Nanobody design against ribosomal protein uS9

Target, small ribosomal subunit protein uS9 from Methanosarcina acetivorans: MVKVVNSSGKHKTATARATVMKGTGKVRINKIPLELYTPELAMMKISEPLLIAGNDVVSGLDINVDVRGGGIIGQANAVRTAVARGIVEWTNDTAIRDNFAAYDRNLLVSDSRQKESKNFGGPGARAKYQKSYR

Starting nanobody (VHH): EVQLVESGGGLVQPGGSLTLSCAASGFTLGKYVDAWYRQAPGKKRELVAAIFSDGKTLYMDSVKGRFTISRDNAKNSVYLQMNSLRAEDTAVYYCARWIIGDVIPTSWGQGTLVTVSS

Predicted starting complex, target first:
């Protein structure tokens, strides 16, 4: 049985799509392992949801993110949101969601209000769209 | 393999201070993060603060401005200075070392209890 969660994040013009699967704790952004991701500020931002979610959760996951657009820090913010949303959806754990929100209320929210002029379908896309990170 | 031992917990009044210590034995190649987590009764373990191997720090909002994480590389030790303690800080505090790229802590300590009560 293969469970796969797809999530997204957006920050200004940067768009990230995360794929979360059962795994061994490996995280890659555009095929670059997180430990090699540069600059270090970007790597640290992306590490935030992993540290907050904790070992009990992250050690069982592999997370692959494809990110495009924007600058390198904008990309890091987009990736950070995609990862956080992916973890929340994978775990369906309100405590993790609450910890993310307590850390940074924008962590779970894409900065996408500008891109579509608030043109969201209902929150909680079920088949093919989540509330794009509502 | 790295072993971590926490110390410094205890009973303290609200507004008081404590310093937690985490002594690591062994060494770690590569980039890593040392972190303090805590677990209050009936709650899941949550991050408190982290310090990357390059010295950069991260704090959860609930402790920012009150707690300070630091590391002494010569002693291979990590510290958590906790000031202005509140009842909601009562928990067992654990340290962990995360090797970047592996995202699994190399080890956890056994924890040290901090109780904040009148």
């Amino acid at each position: 049985m293969v469970k796969v969660v797809n999530s997204s994040g957006k920050h200004k013009t940067a768009t990230a799509r995360a794929t979360v699967m059962k795994g061994t704790g490996k995280v890659r952004i555009n095929k670059i392992p997180l430990e090699l991701y540069t600059p270090e500020l970007a790597m640290m931002k992306i590490s935030e949801p992993l540290l907050i979610a904790g070992n009990d959760v992250v050690s069982g996951l592999d997370i692959n993110v494809d990110v495009r657009g924007g600058g390198i820090i904008g990309q890091a913010n987009a990736v950070r949101t995609a990862v956080a949303r992916g973890i929340v959806e994978w775990t369906n754990d309100t405590a993790i969601r609450d910890n993310f929100a307590a850390y940074d209320r924008n962590l779970l929210v894409s900065d996408s209000r500008q891109k579509e002029s608030k043109n969201f379908g209902g929150p909680g896309a079920r088949a093919k769209y989540q509330k794009s990170y509502r | 393999e790295v072993q971590l031992v926490e110390s410094g917990g205890g009973l303290v009044q609200p507004g008081g201070s404590l310093t937690l210590s985490c002594a690591a034995s062994g060494f770690t190649l590569g980039k890593y993060v040392d972190a303090w987590y805590r677990q209050a009764p009936g709650k899941k373990r949550e991050l408190v603060a982290a310090i990357f191997s390059d010295g950069k720090t991260l704090y959860m909002d609930s402790v920012k401005g009150r707690f300070t994480i630091s590391r002494d590389n010569a002693k291979n030790s990590v510290y958590l200075q906790m000031n202005s303690l509140r009842a909601e800080d009562t928990a067992v505090y654990y340290c962990a070392r995360w090797i970047i790229g592996d995202v699994i802590p190399t080890s956890w300590g056994q924890g040290t209890l901090v109780t904040v009560s009148s």

The site centred on a helical face of the target carrying M43, M44, S47, L51 and I52, bordered by acidic E35 and E40. At the start, binder V33, L47, F52 and W98 surrounded target L51, CDR3 reached target L34, E35 and N55, and binder K44 formed a salt bridge with target D93. Numbering is sequential along each chain, with no antibody scheme. All structures and changes in binding were computed, not measured.

Step 1. The CDR3 mutations G101A and V103Q were computed to be favorable. Binder G101 had only grazed the target, whereas A101 made a backbone hydrogen bond to target E35; position 103 stayed peripheral. Binder Y32 also gained packing against target M43 and a hydrogen bond to S47. Alanine may have steadied the loop, although neither mutation was tested alone. Both were kept.

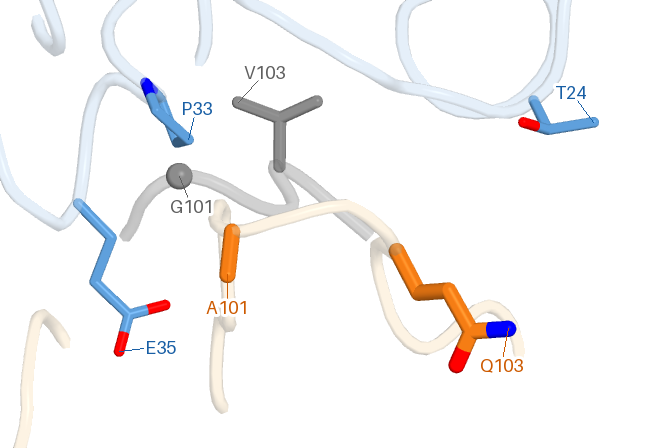
G101A and V103Q near target T24, P33 and E35, with the old binder laid onto the new pose, old side chains in gray, new ones in orange and target residues in blue. These views use one predicted model apiece and draw its polar contacts as dashes; some don't hold up in repeat predictions, and the text doesn't count them.

Step 2. A50Y and D54K, in CDR2, were predicted to be very damaging and were dropped. Tyrosine pressed against target L51, which alanine had scarcely reached, while lysine removed a like-charge pairing with target E40 but made little contact there. Binder Y32 lost its new interactions, suggesting that the bulky ring disturbed the fit nearby.

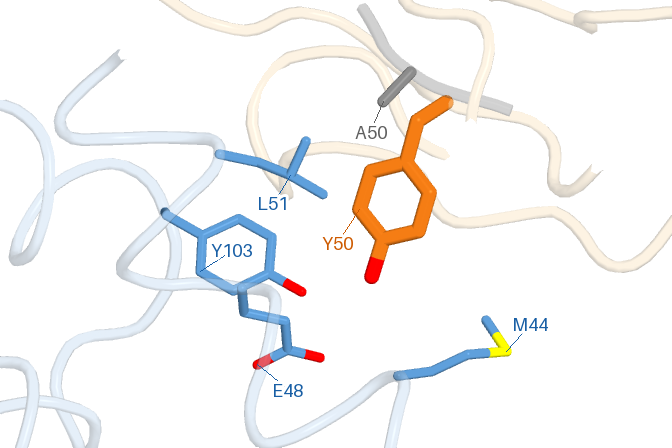
A50Y among target M44, E48, L51 and Y103.

Step 3. L58I in CDR2 and I100N in CDR3 gave a design that was superior by the score, and both were carried forward. Position 100 exchanged contact with target L34 for E35, plausibly a suitable neighbor for a polar amide. Binder I58 touched target E48 and Y103 more lightly than leucine had, and binder W98 lost target G54, so the contacts did not readily explain the gain.

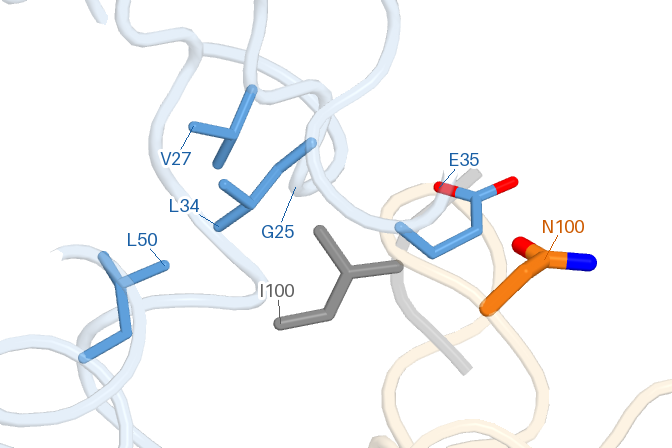
I100N beside target V27, L34, E35 and L50.

Step 4. With A101R and I104M in CDR3, the nanobody was much less likely to bind, by the model, and neither was kept. Arginine lay against target E35 but lacked alanine's backbone hydrogen bond and its contact with target L34. Methionine gave up isoleucine's packing on target N55 and S59, and binder W108 also left N55. The longer side chains probably fitted this close-lying loop poorly.

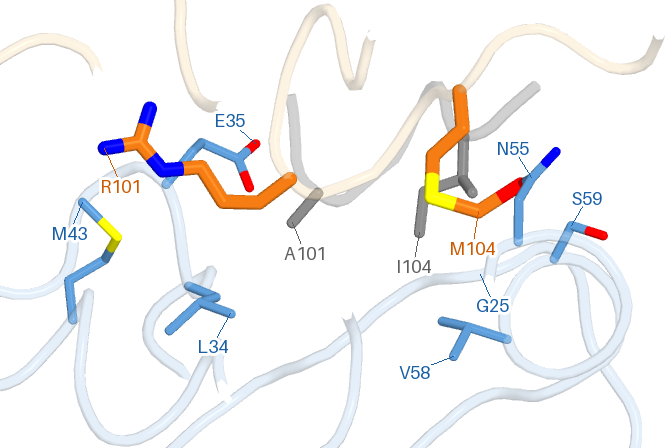
A101R and I104M with target L34, E35, N55 and S59.

Step 5. The CDR3 pair W98F and A101L was inferior by the score and was set aside. The smaller ring retained target L51 and N55 but no longer reached L50. Leucine touched target V27 and L34 without the backbone bond to E35, and binder D102 came close to that glutamate, a possible source of repulsion.

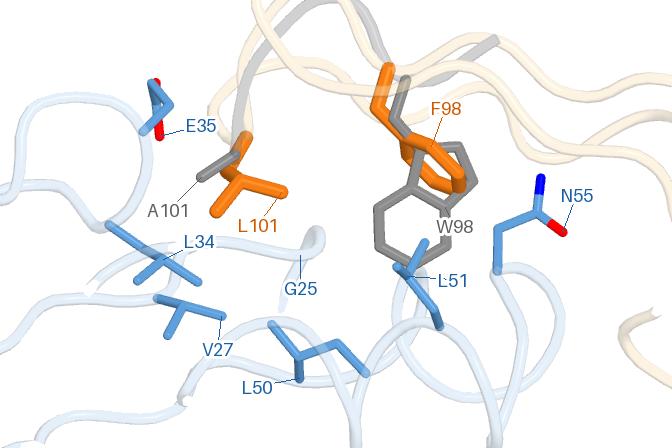
W98F and A101L near target V27, L34, E35, L50, L51 and N55.

Step 6. W98I and I104A, also in CDR3, were computed to be strongly unfavorable and were discarded. The model could not place the nanobody reliably. In the best design so far, W98 covered target L50, L51 and N55, and I104 met N55 and S59, so shrinking both presumably removed too much packing surface.

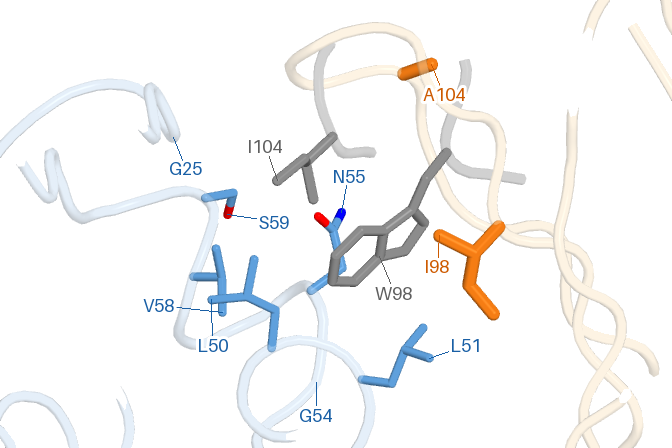
W98I and I104A with target L50, L51, N55 and S59.

Step 7. D54R in CDR2 and P105S in CDR3 were predicted to be tolerated, with essentially no change, and were not adopted. Arginine turned the like-charge pairing with target E40 into a salt bridge, while serine lost proline's faint contacts with target N55 and S59. Binder Y32 no longer rested on target E35 and M43, which may have offset the better charge match.

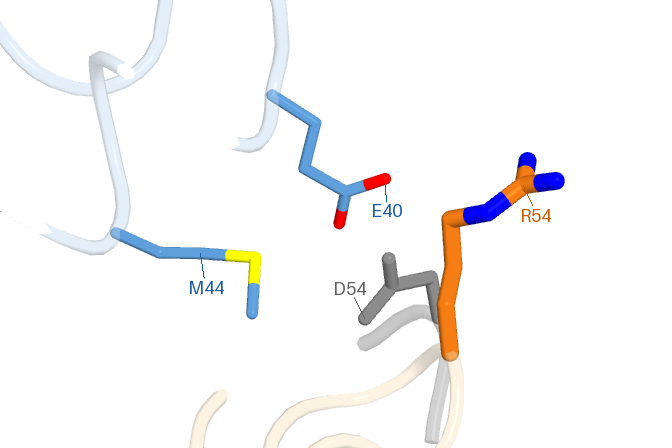
D54R beside target E40 and M44.

Step 8. F52N in CDR2 and P105K in CDR3 were predicted to be very harmful and were dropped. No dependable binding arrangement emerged. Binder F52 had spanned target M43, M44, S47 and L51, a largely nonpolar patch that a small amide would cover poorly. Its loss seemed the likelier cause, since P105 had hardly engaged the target.

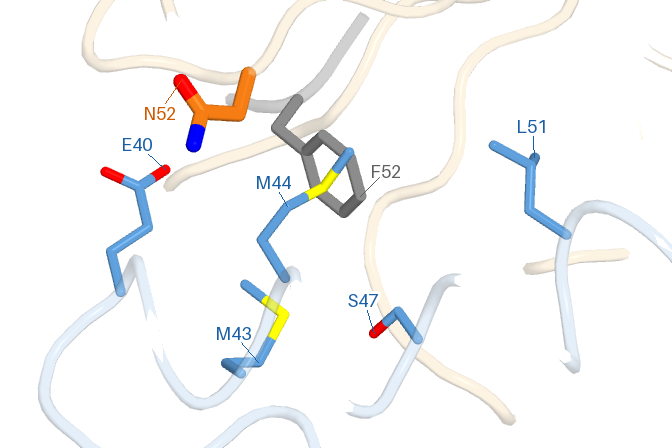
F52N facing target M43, M44, S47 and L51.

Step 9. Combining A50Q in CDR2 with P105S made a design far inferior by the score, so neither was retained. Its position on the target was uncertain. Because P105S had been tolerated in step 7, suspicion fell on glutamine, which would put a larger, polar group beside hydrophobic target L51.

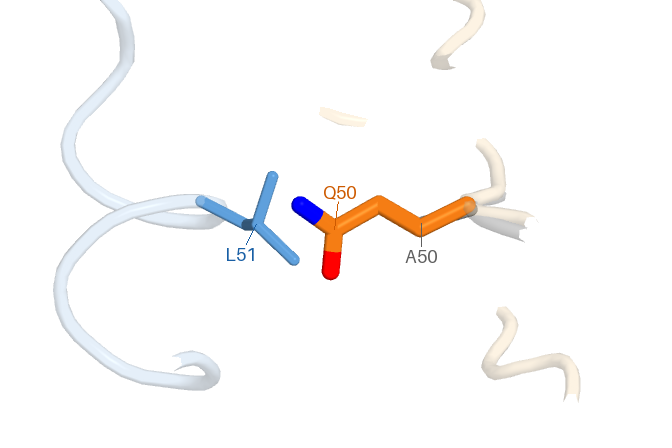
A50Q next to target L51, with the variant laid onto the earlier design's pose.

Step 10. F52E in CDR2 and A101R in CDR3 left the nanobody far less likely to bind, by the model, and were rejected. No complex was predicted with confidence. Glutamate would bring a charge to target M43, M44 and L51 in place of an aromatic ring, and arginine had already lacked alanine's bond to target E35 in step 4. Either could have contributed.

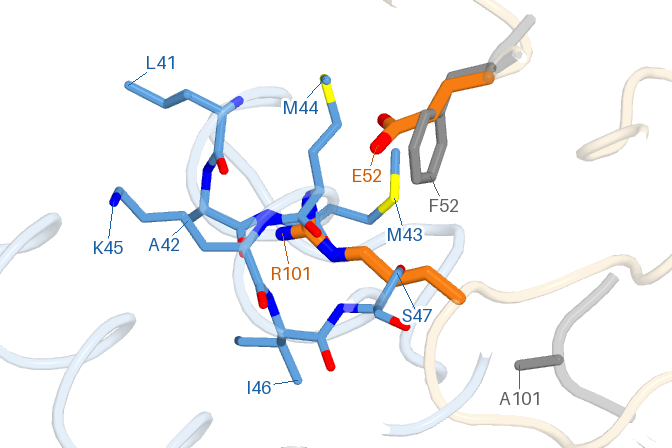
F52E and A101R with target residues L41 through S47, the variant laid onto the earlier design's pose.

Step 11. A101I and D102S, in CDR3, were computed to be unfavorable and were not kept. Isoleucine reached target L34, E35 and S47 but lost the backbone hydrogen bond. Serine traded aspartate's salt bridge with target R28 for a hydrogen bond to E35. Binder Y32 lost its packing on target E35 and M43 and its bond to S47, perhaps crowded out by isoleucine.

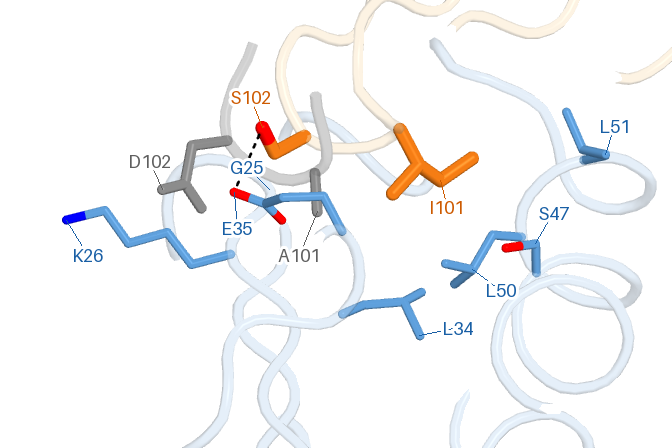
A101I and D102S near target K26, L34, E35 and S47.

Step 12. Y32S in CDR1 and I58P in CDR2 were predicted to be severely damaging and were discarded. The model found no convincing placement. Serine was probably too short to replace a tyrosine that lay across target E35 and M43 and hydrogen-bonded to S47. Binder I58 had made only light contacts, but proline could have distorted its strand.

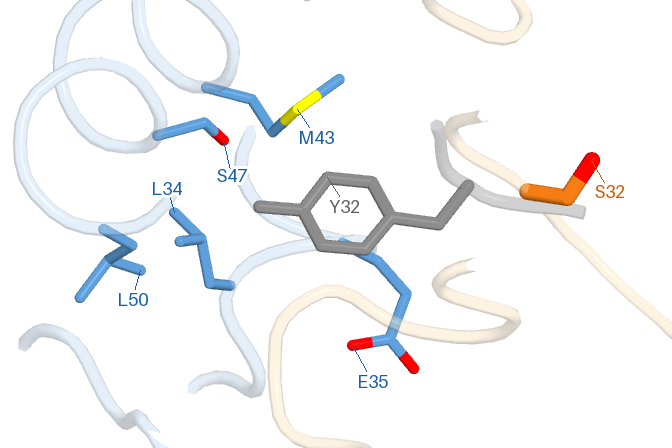
Y32S near target E35, M43 and S47, with the variant laid onto the earlier design's pose.

Step 13. A50D in CDR2 and I104V in CDR3 were computed to be highly unfavorable, and the best design so far stood. The variant had no reliable pose. Burying aspartate beside target L51 would be costly, and valine might have weakened the packing on target N55 and S59. Every replacement of A50 had accompanied a large decline, though always with a second mutation.

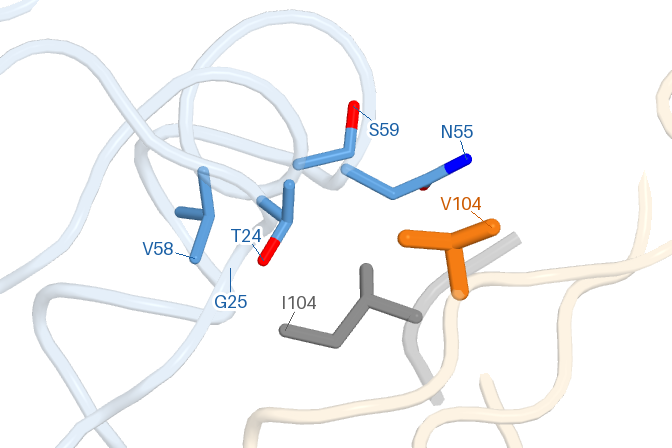
I104V near target G25, N55 and S59, with the variant laid onto the earlier design's pose.

Step 14. D54N in CDR2 and T106R in CDR3 were predicted to be advantageous, and both were adopted. Asparagine stayed against target E40 and hydrogen-bonded to it, removing the like charge with little change in shape. Arginine packed against target S59, which threonine had only brushed. Either or both could have supplied the gain.

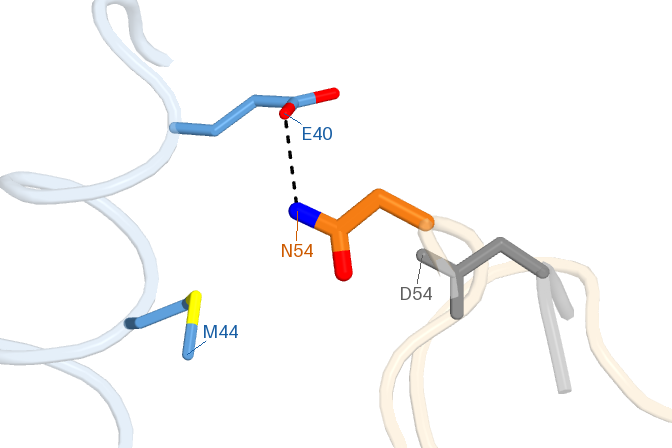
D54N beside target E40 and M44.

Step 15. Q103L and the reversion R106T, both in CDR3, were predicted to be harmful and were dropped. Leucine lost glutamine's slight contact with target T24 and G25, and threonine met target N55 instead of S59. The pose shifted, and binder A101 lost a backbone bond with target V27 and its packing on L34. This fitted a useful role for R106 without isolating it.

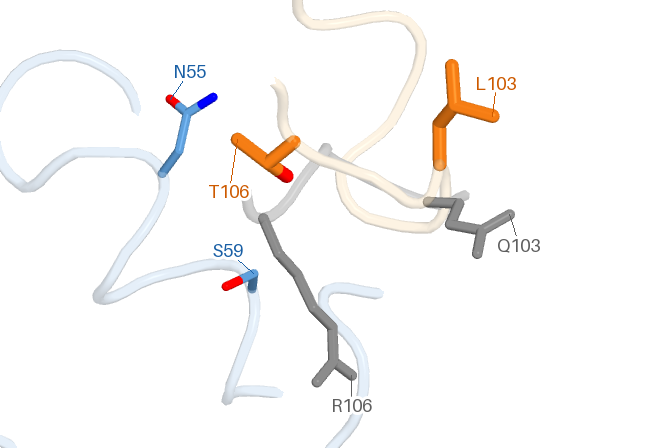
Q103L and R106T with target N55 and S59, the old binder laid onto the new pose.

The best design overall came from step 14 and carried D54N, L58I, I100N, G101A, V103Q and T106R. It was far superior to the start by the score, with a confidently predicted interface.

Final nanobody: EVQLVESGGGLVQPGGSLTLSCAASGFTLGKYVDAWYRQAPGKKRELVAAIFSNGKTIYMDSVKGRFTISRDNAKNSVYLQMNSLRAEDTAVYYCARWINADQIPRSWGQGTLVTVSS

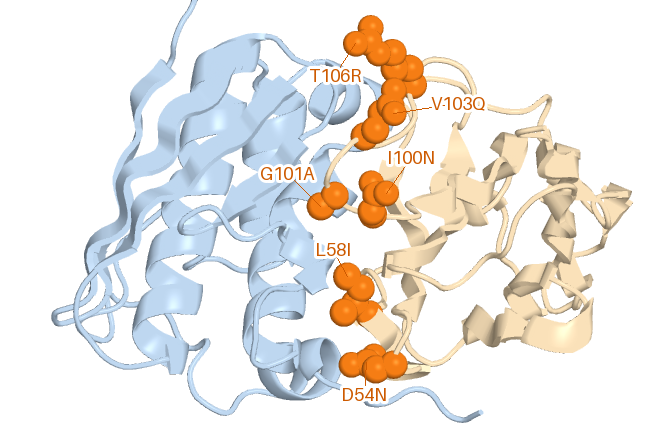
The whole final complex, with the target in pale blue, the binder in pale orange and side chains that differ from the start as orange spheres.

The predictions favored an aromatic core on this target: binder F52 over target M43, M44 and L51, binder W98 over L50, L51 and N55, and binder Y32 hydrogen-bonded to S47. Framework Y37, L47, M60 and W108 extended this surface and K44 paired with target D93, although none of these was varied. In the final model, binder A101 and I104 also made backbone bonds with target V27 and G25, as binder G55 and T57 did with target S132 and Q130.

At the rim, the favored design placed neutral amides at binder 54 and 100 against target E40 and E35, aspartate at 102 against target R28, and arginine at 106 against target S59. It had small alanines at 50 and 101 and isoleucine at 104. The predictions disfavored enlarging either alanine, shrinking the core aromatics, and putting polar or charged groups against the patch around target L51. Because the mutations came in pairs, these preferences for single positions remained inferences.